Biochemist: The target is a DUF6916 domain-containing protein from Sphingomonadales: MTNQPDAAPRPMTLELFQREVGGCFTISFTDARFDLHLREAQALKYHDPQIHARHPFSLLFVCADQRVLNQGTYAIDHERLGRLEIFIVPVGADASGVEYEAVFN

The starting nanobody, numbered sequentially like the target, is: EVKLVESGGGLVQPGGSLRLSCAASGSISSINVMGWYRQTPGKQRDLVADIFGDRFTRYGDSVKGRFTISRDNTKNTVYLQMNSLKPEDTAVYYCYGYARGGEEYWGQGTQVTVSS

Structural biologist: All the structures and binding effects here are computed, not measured.

Biochemist: What does F56Y do in the binder's CDR2?

Structural biologist: F56 rests against target V68 and A93. The mutant ranks about level with the start, which remains our reference, the best design so far. Tyrosine keeps both contacts, reaches target V98 and hydrogen-bonds to Q66, without evident benefit.

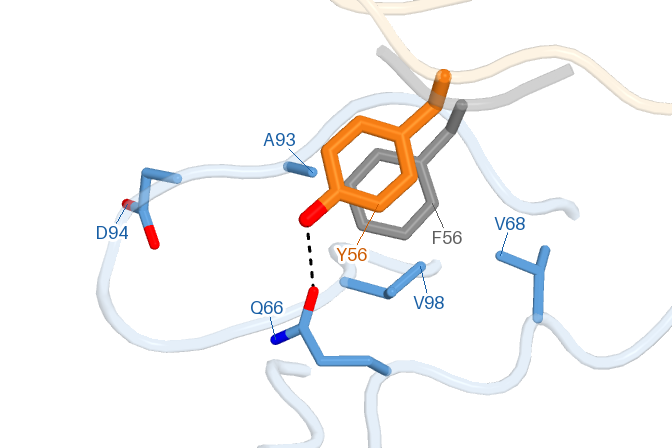
F56Y near target Q66, V68 and A93, with the old side chain gray, the new one orange and target residues blue. Only one of the repeated predictions is pictured each time, with dashes for its possible hydrogen bonds; a bond that most other predictions lack is treated as absent in the text.

Biochemist: And F56R+E103Y?

Structural biologist: This replaces the same ring, along with a CDR3 glutamate that has no steady target contact. The mutant ranks higher and becomes the reference. R56 touches target A93 and hydrogen-bonds to both the side chain and backbone of Q66, while Y103 makes no lasting contact. Arginine's reach may suit this polar spot, but neither mutation is isolated.

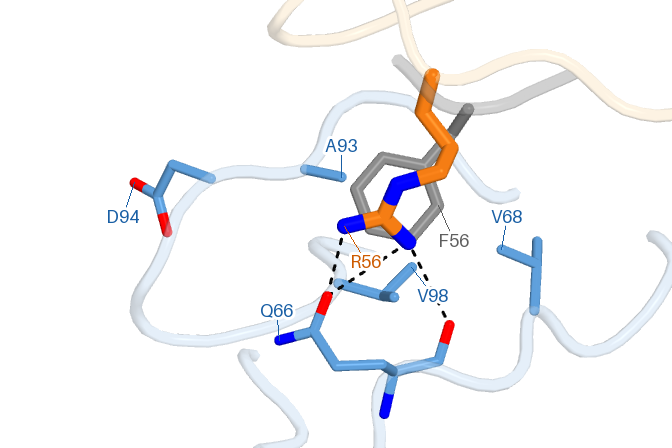
F56R beside target Q66, V68 and A93.

Biochemist: What about D54W in CDR2?

Structural biologist: D54 shares a backbone-to-backbone hydrogen bond with target A93. The mutation is expected to hurt. Tryptophan holds no steady contact, so its bulk may shift the loop away from that bond.

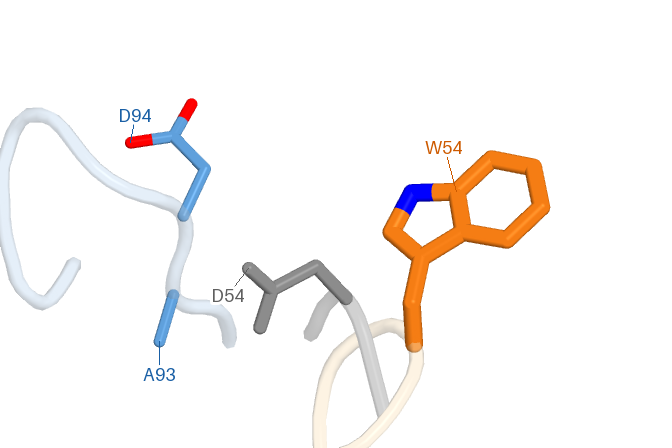
D54W near target A93 and D94.

Biochemist: How does Y98F+R100E fare in CDR3?

Structural biologist: Y98 lies on target V89 and V91 and hydrogen-bonds to E101. R100 forms salt bridges with target E40 and E101 and leans on L60 and V91. The pair is predicted to diminish binding sharply, and no reliable pose emerges. Losing the hydroxyl while putting a negative charge beside two glutamates plausibly undoes this polar cluster.

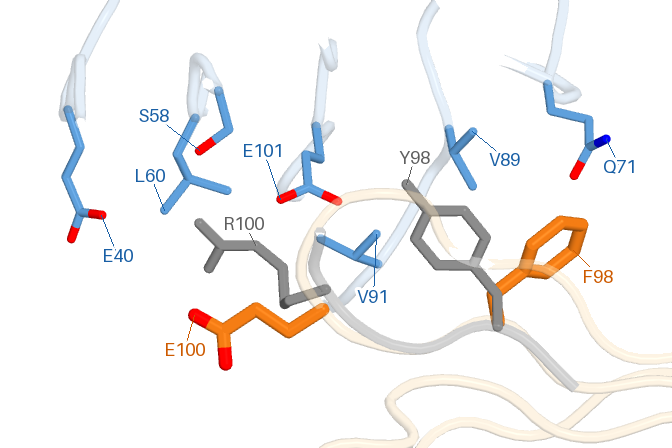
Y98F+R100E laid onto the reference pose, near target E40, V89, V91 and E101.

Biochemist: What happens with D54N+Y98R?

Structural biologist: D54 has that backbone bond to target A93, and Y98 spans target V89, V91 and E101. The mutant scores below the reference. N54 has no stable contact, and R98 keeps target V89 and forms a salt bridge with E101. Target V91 gains binder F52 but loses binder residues 98 and 100. The new charge pair may not repay the lost packing.

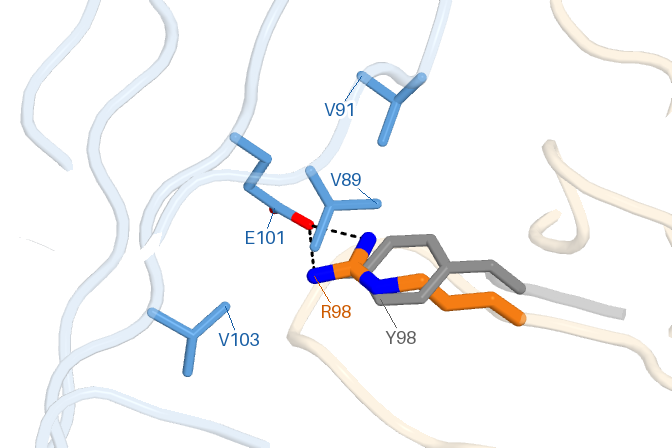
Y98R among target V89, V91 and E101.

Biochemist: And D54T+Y98S at the same positions?

Structural biologist: The bond to target A93 and the tyrosine's hold on the valines and E101 are again in play. This mutant ranks far lower and cannot be placed with confidence. Serine is probably too short to cover the valines, though threonine may contribute.

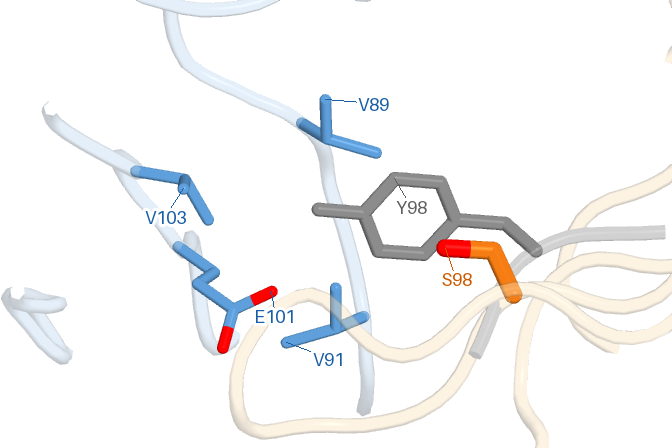
Y98S with target V89, V91 and E101.

Biochemist: What comes of R56S+Y98F+E104V?

Structural biologist: R56 engages target Q66 and A93, Y98 meets the valines and E101, and E104 in CDR3 grazes target Q71. The combination is predicted to destabilize the complex greatly, leaving no trustworthy pose. Phenylalanine cannot hydrogen-bond to E101, and serine probably falls short of Q66, but their shares cannot be separated.

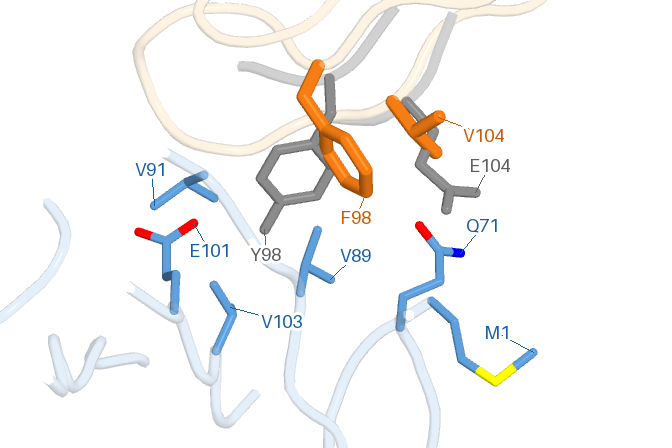
Y98F+E104V overlaid on the reference pose, with target Q71, V89, V91 and E101.

Biochemist: How about R56G+G102W?

Structural biologist: R56 bonds to target Q66, while G102 in CDR3 only brushes target E101 and V103. The pair is expected to hurt badly, and the binding geometry is uncertain. Tryptophan may not fit where glycine sits, and the new glycine could loosen CDR2.

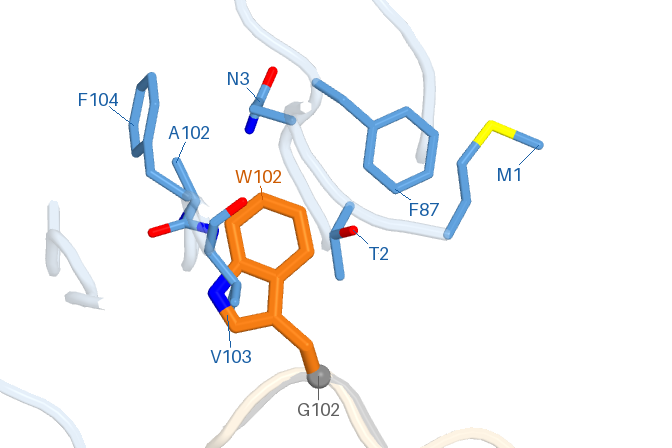
G102W laid onto the reference pose, near target F87, V103 and F104.

Biochemist: What does M34L+G53R+R58N give?

Structural biologist: M34 in CDR1 has no steady target contact. In CDR2, G53 skims target V91, G92 and A93, and R58 touches target V68 and hydrogen-bonds to N70. The trio is predicted to boost binding and becomes the reference. N58 keeps both interactions, L34 and R53 form no lasting ones, and binder L47 now meets target N70. A compact amide seems sufficient at 58, but the source of the gain is unclear.

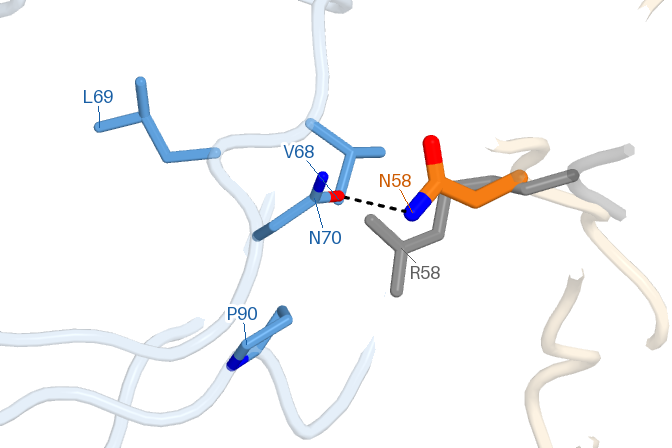
R58N beside target V68 and N70.

Biochemist: And A99K in CDR3?

Structural biologist: A99 has only a glancing contact with target E101. The mutant scores above the reference and replaces it. Lysine finds no steady partner on the target, so the contacts don't explain the improvement.

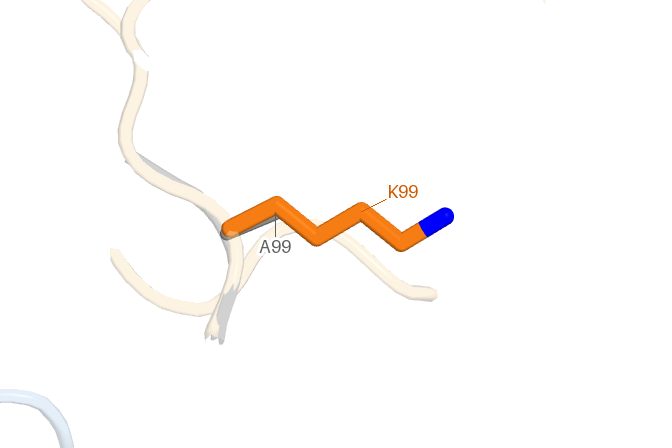
A99K, with no target residue close enough to draw.

Biochemist: How does R56K compare?

Structural biologist: R56 hydrogen-bonds to target Q66 and rests on A93. Predicted binding is about unchanged, so arginine stays. Lysine lacks the bond but lies against target V68 and A93, suggesting that packing can stand in for it.

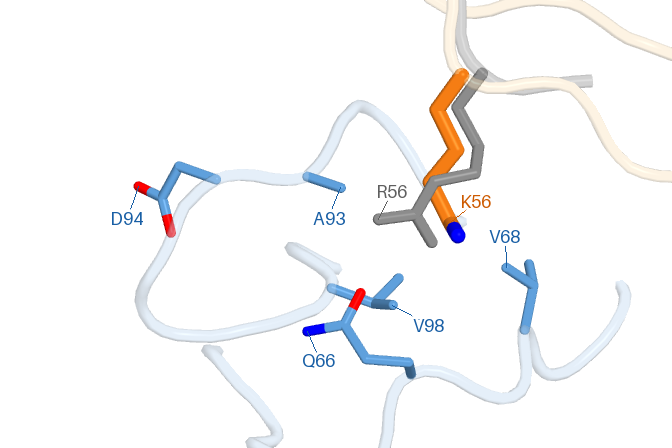
R56K near target Q66, V68 and A93.

Biochemist: What about R56D+Y98L+G101E?

Structural biologist: R56 contacts target Q66 and A93, and Y98 the valines and E101. Binder G101, in CDR3, bonds through its backbone to target E101 too. The mutant scores far below the reference, with no dependable pose. Leucine cannot supply tyrosine's hydrogen bond, and the added acids may be repelled by target D94 and E101.

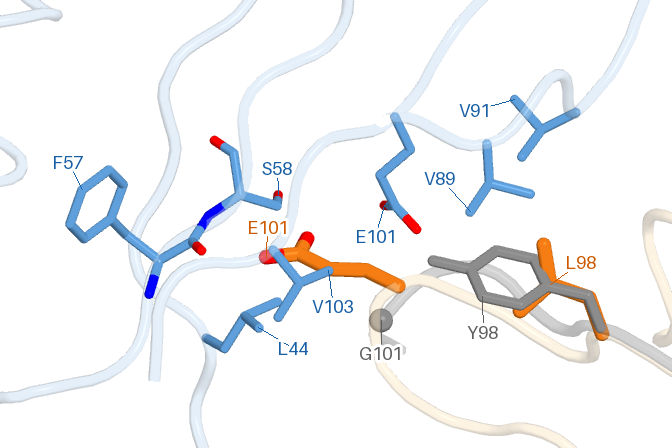
Y98L+G101E overlaid on the reference pose, with target L44, V89, V91 and E101.

Biochemist: Where does F52Y+Y98I land?

Structural biologist: F52 in CDR2 covers target V68, P90, G92 and A93, while Y98 meets target V89, V91 and E101. The pair is predicted to diminish binding severely, and its placement is unresolved. A hydroxyl at 52 might crowd a snug site, and isoleucine lacks tyrosine's ring and hydroxyl. Either could be responsible.

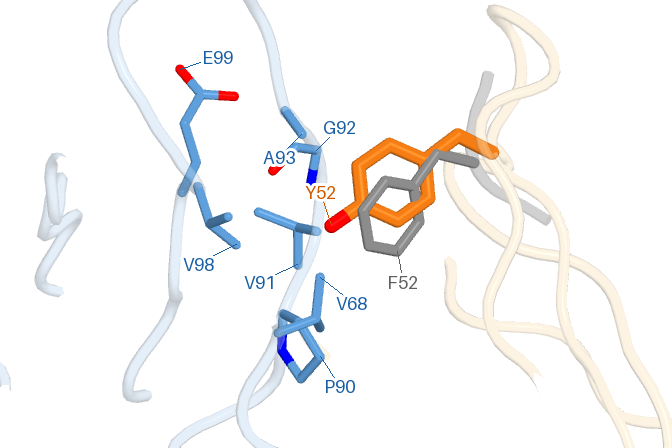
F52Y laid onto the reference pose, near target V68, P90, G92 and A93.

Biochemist: And R56K+R100H+G101L?

Structural biologist: R56 bonds to target Q66, R100 pairs with target E40 and E101, and the G101 backbone also bonds to that E101. The mutant ranks much lower, without a credible pose. Since R56K alone is neutral, suspicion falls on CDR3: histidine is shorter than arginine and mostly uncharged, and leucine may distort the backbone at 101.

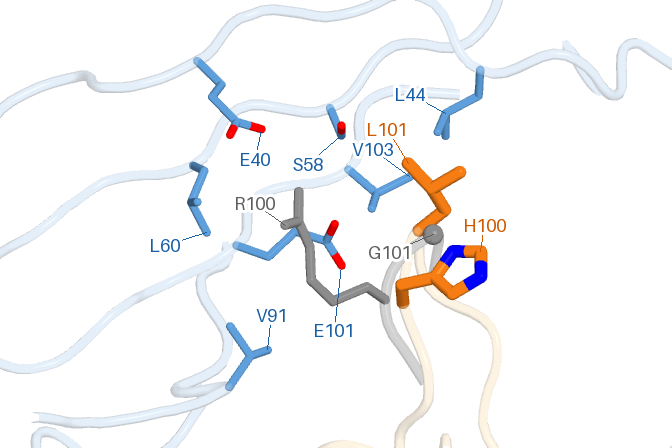
R100H+G101L overlaid on the reference pose, with target E40, L44, L60 and E101.

Biochemist: What does D54N do alone?

Structural biologist: In the current reference, D54 only grazes target A93 and D94. The mutation is predicted to stabilize the complex and is carried forward. N54 hydrogen-bonds to the backbone of target A93, and binder F52 gains target V91. Asparagine offers a donor and may relieve repulsion from D94. That points to Y98R as the liability in D54N+Y98R, although the background differs.

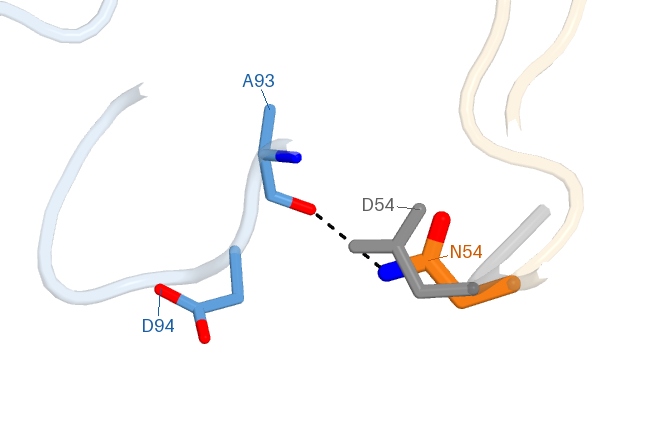
D54N beside target A93 and D94.

Biochemist: How does F52V+K99N turn out?

Structural biologist: F52 now lies along target P90 through A93, and K99 has no steady contact. The pair is expected to hurt greatly, and no convincing pose is found. Valine probably cannot span that stretch, though giving up the favorable lysine may also matter.

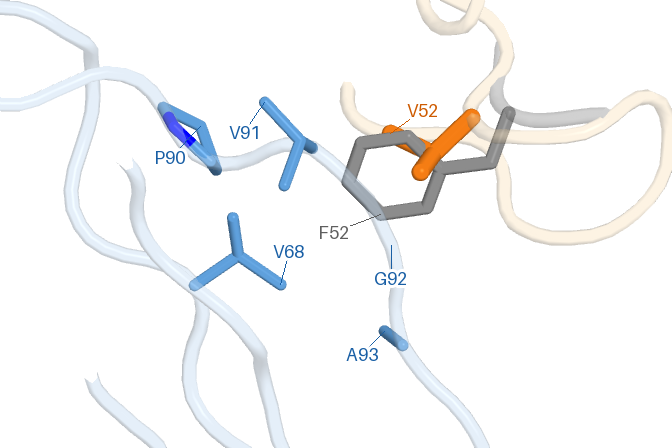
F52V laid onto the reference pose, along target P90 through A93.

Biochemist: What about N32W in CDR1?

Structural biologist: N32 sits against target V91. The mutant ranks lower. Tryptophan still touches V91, but binder R100 loses its packing against target L60, V91 and E101. The large ring seems to disturb that neighbor.

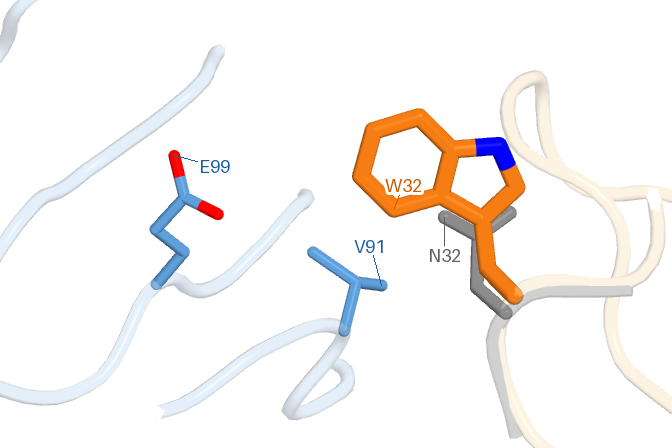
N32W near target V91 and E99.

Biochemist: And R53S+R56F?

Structural biologist: R53 has no lasting contact, while R56 engages target Q66 and A93. The mutant scores about even with the reference, which stays. S53 is likewise unengaged, F56 rests on target A93 and D94, and binder N58 regains a hydrogen bond to target N70 that the reference now lacks. These contacts may offset the lost Q66 bonds.

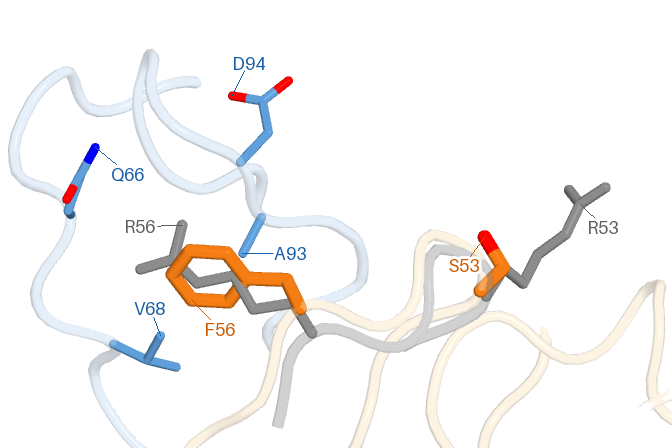
R53S+R56F with target Q66, A93 and D94.

Biochemist: What is the effect of F52L?

Structural biologist: The F52 ring covers target P90, V91, G92 and A93. The mutation is predicted to destabilize the complex substantially. Leucine retains only G92 and A93. Binder V33 also loses target V91, although binder N32 gains a hydrogen bond to its backbone. Hydrophobicity alone seems insufficient here, and a broad, flat ring probably fits the strand better.

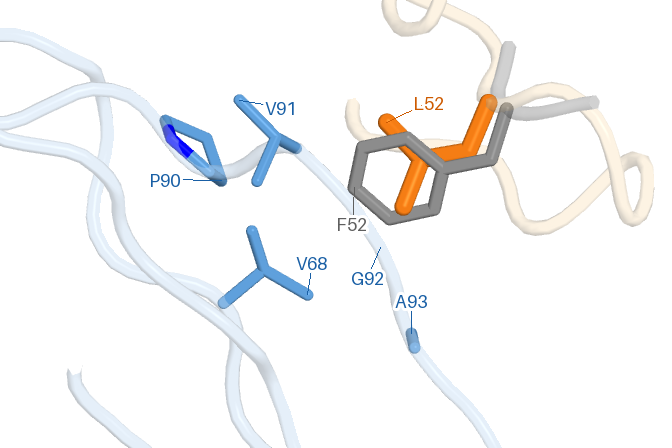
F52L along target P90 through A93.

Biochemist: Which design is best overall?

Structural biologist: The one carrying M34L+G53R+D54N+F56R+R58N+A99K+E103Y ranks far above the start and has a confidently predicted interface: EVKLVESGGGLVQPGGSLRLSCAASGSISSINVLGWYRQTPGKQRDLVADIFRNRRTNYGDSVKGRFTISRDNTKNTVYLQMNSLKPEDTAVYYCYGYKRGGYEYWGQGTQVTVSS

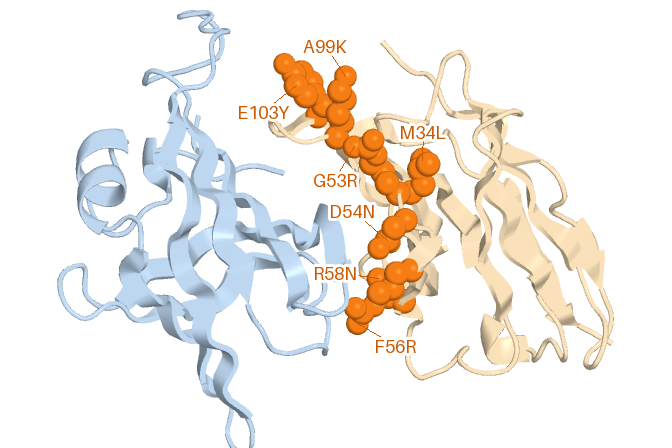
The final complex, with the target pale blue, the binder pale orange and side chains that differ from the start as orange spheres.

Biochemist: So what does this target want from a binder?

Structural biologist: The predictions favor covering the target strand from V89 to A93 with two rings: phenylalanine at binder 52, and tyrosine at 98, whose hydroxyl reaches target E101. They also favor arginine at 100 against target E40 and E101, with glycine at 101 supplying a backbone bond, though those CDR3 positions change only in combinations.

Around that core, they favor modest side chains like binder N32 and V33 on target V91, and a neutral amide at 54 for the backbone of target A93. Binder N58 rests on target V68, and binder Y96 bonds to target Q71. Lysine at 99 is expected to help for reasons the contacts don't show, while 56 appears to accept basic or aromatic residues. The predictions argue against aliphatic replacements at 52, tryptophan at 32 or 54, and, less certainly, losing Y98 or adding acid or bulk at binder positions 100 to 102.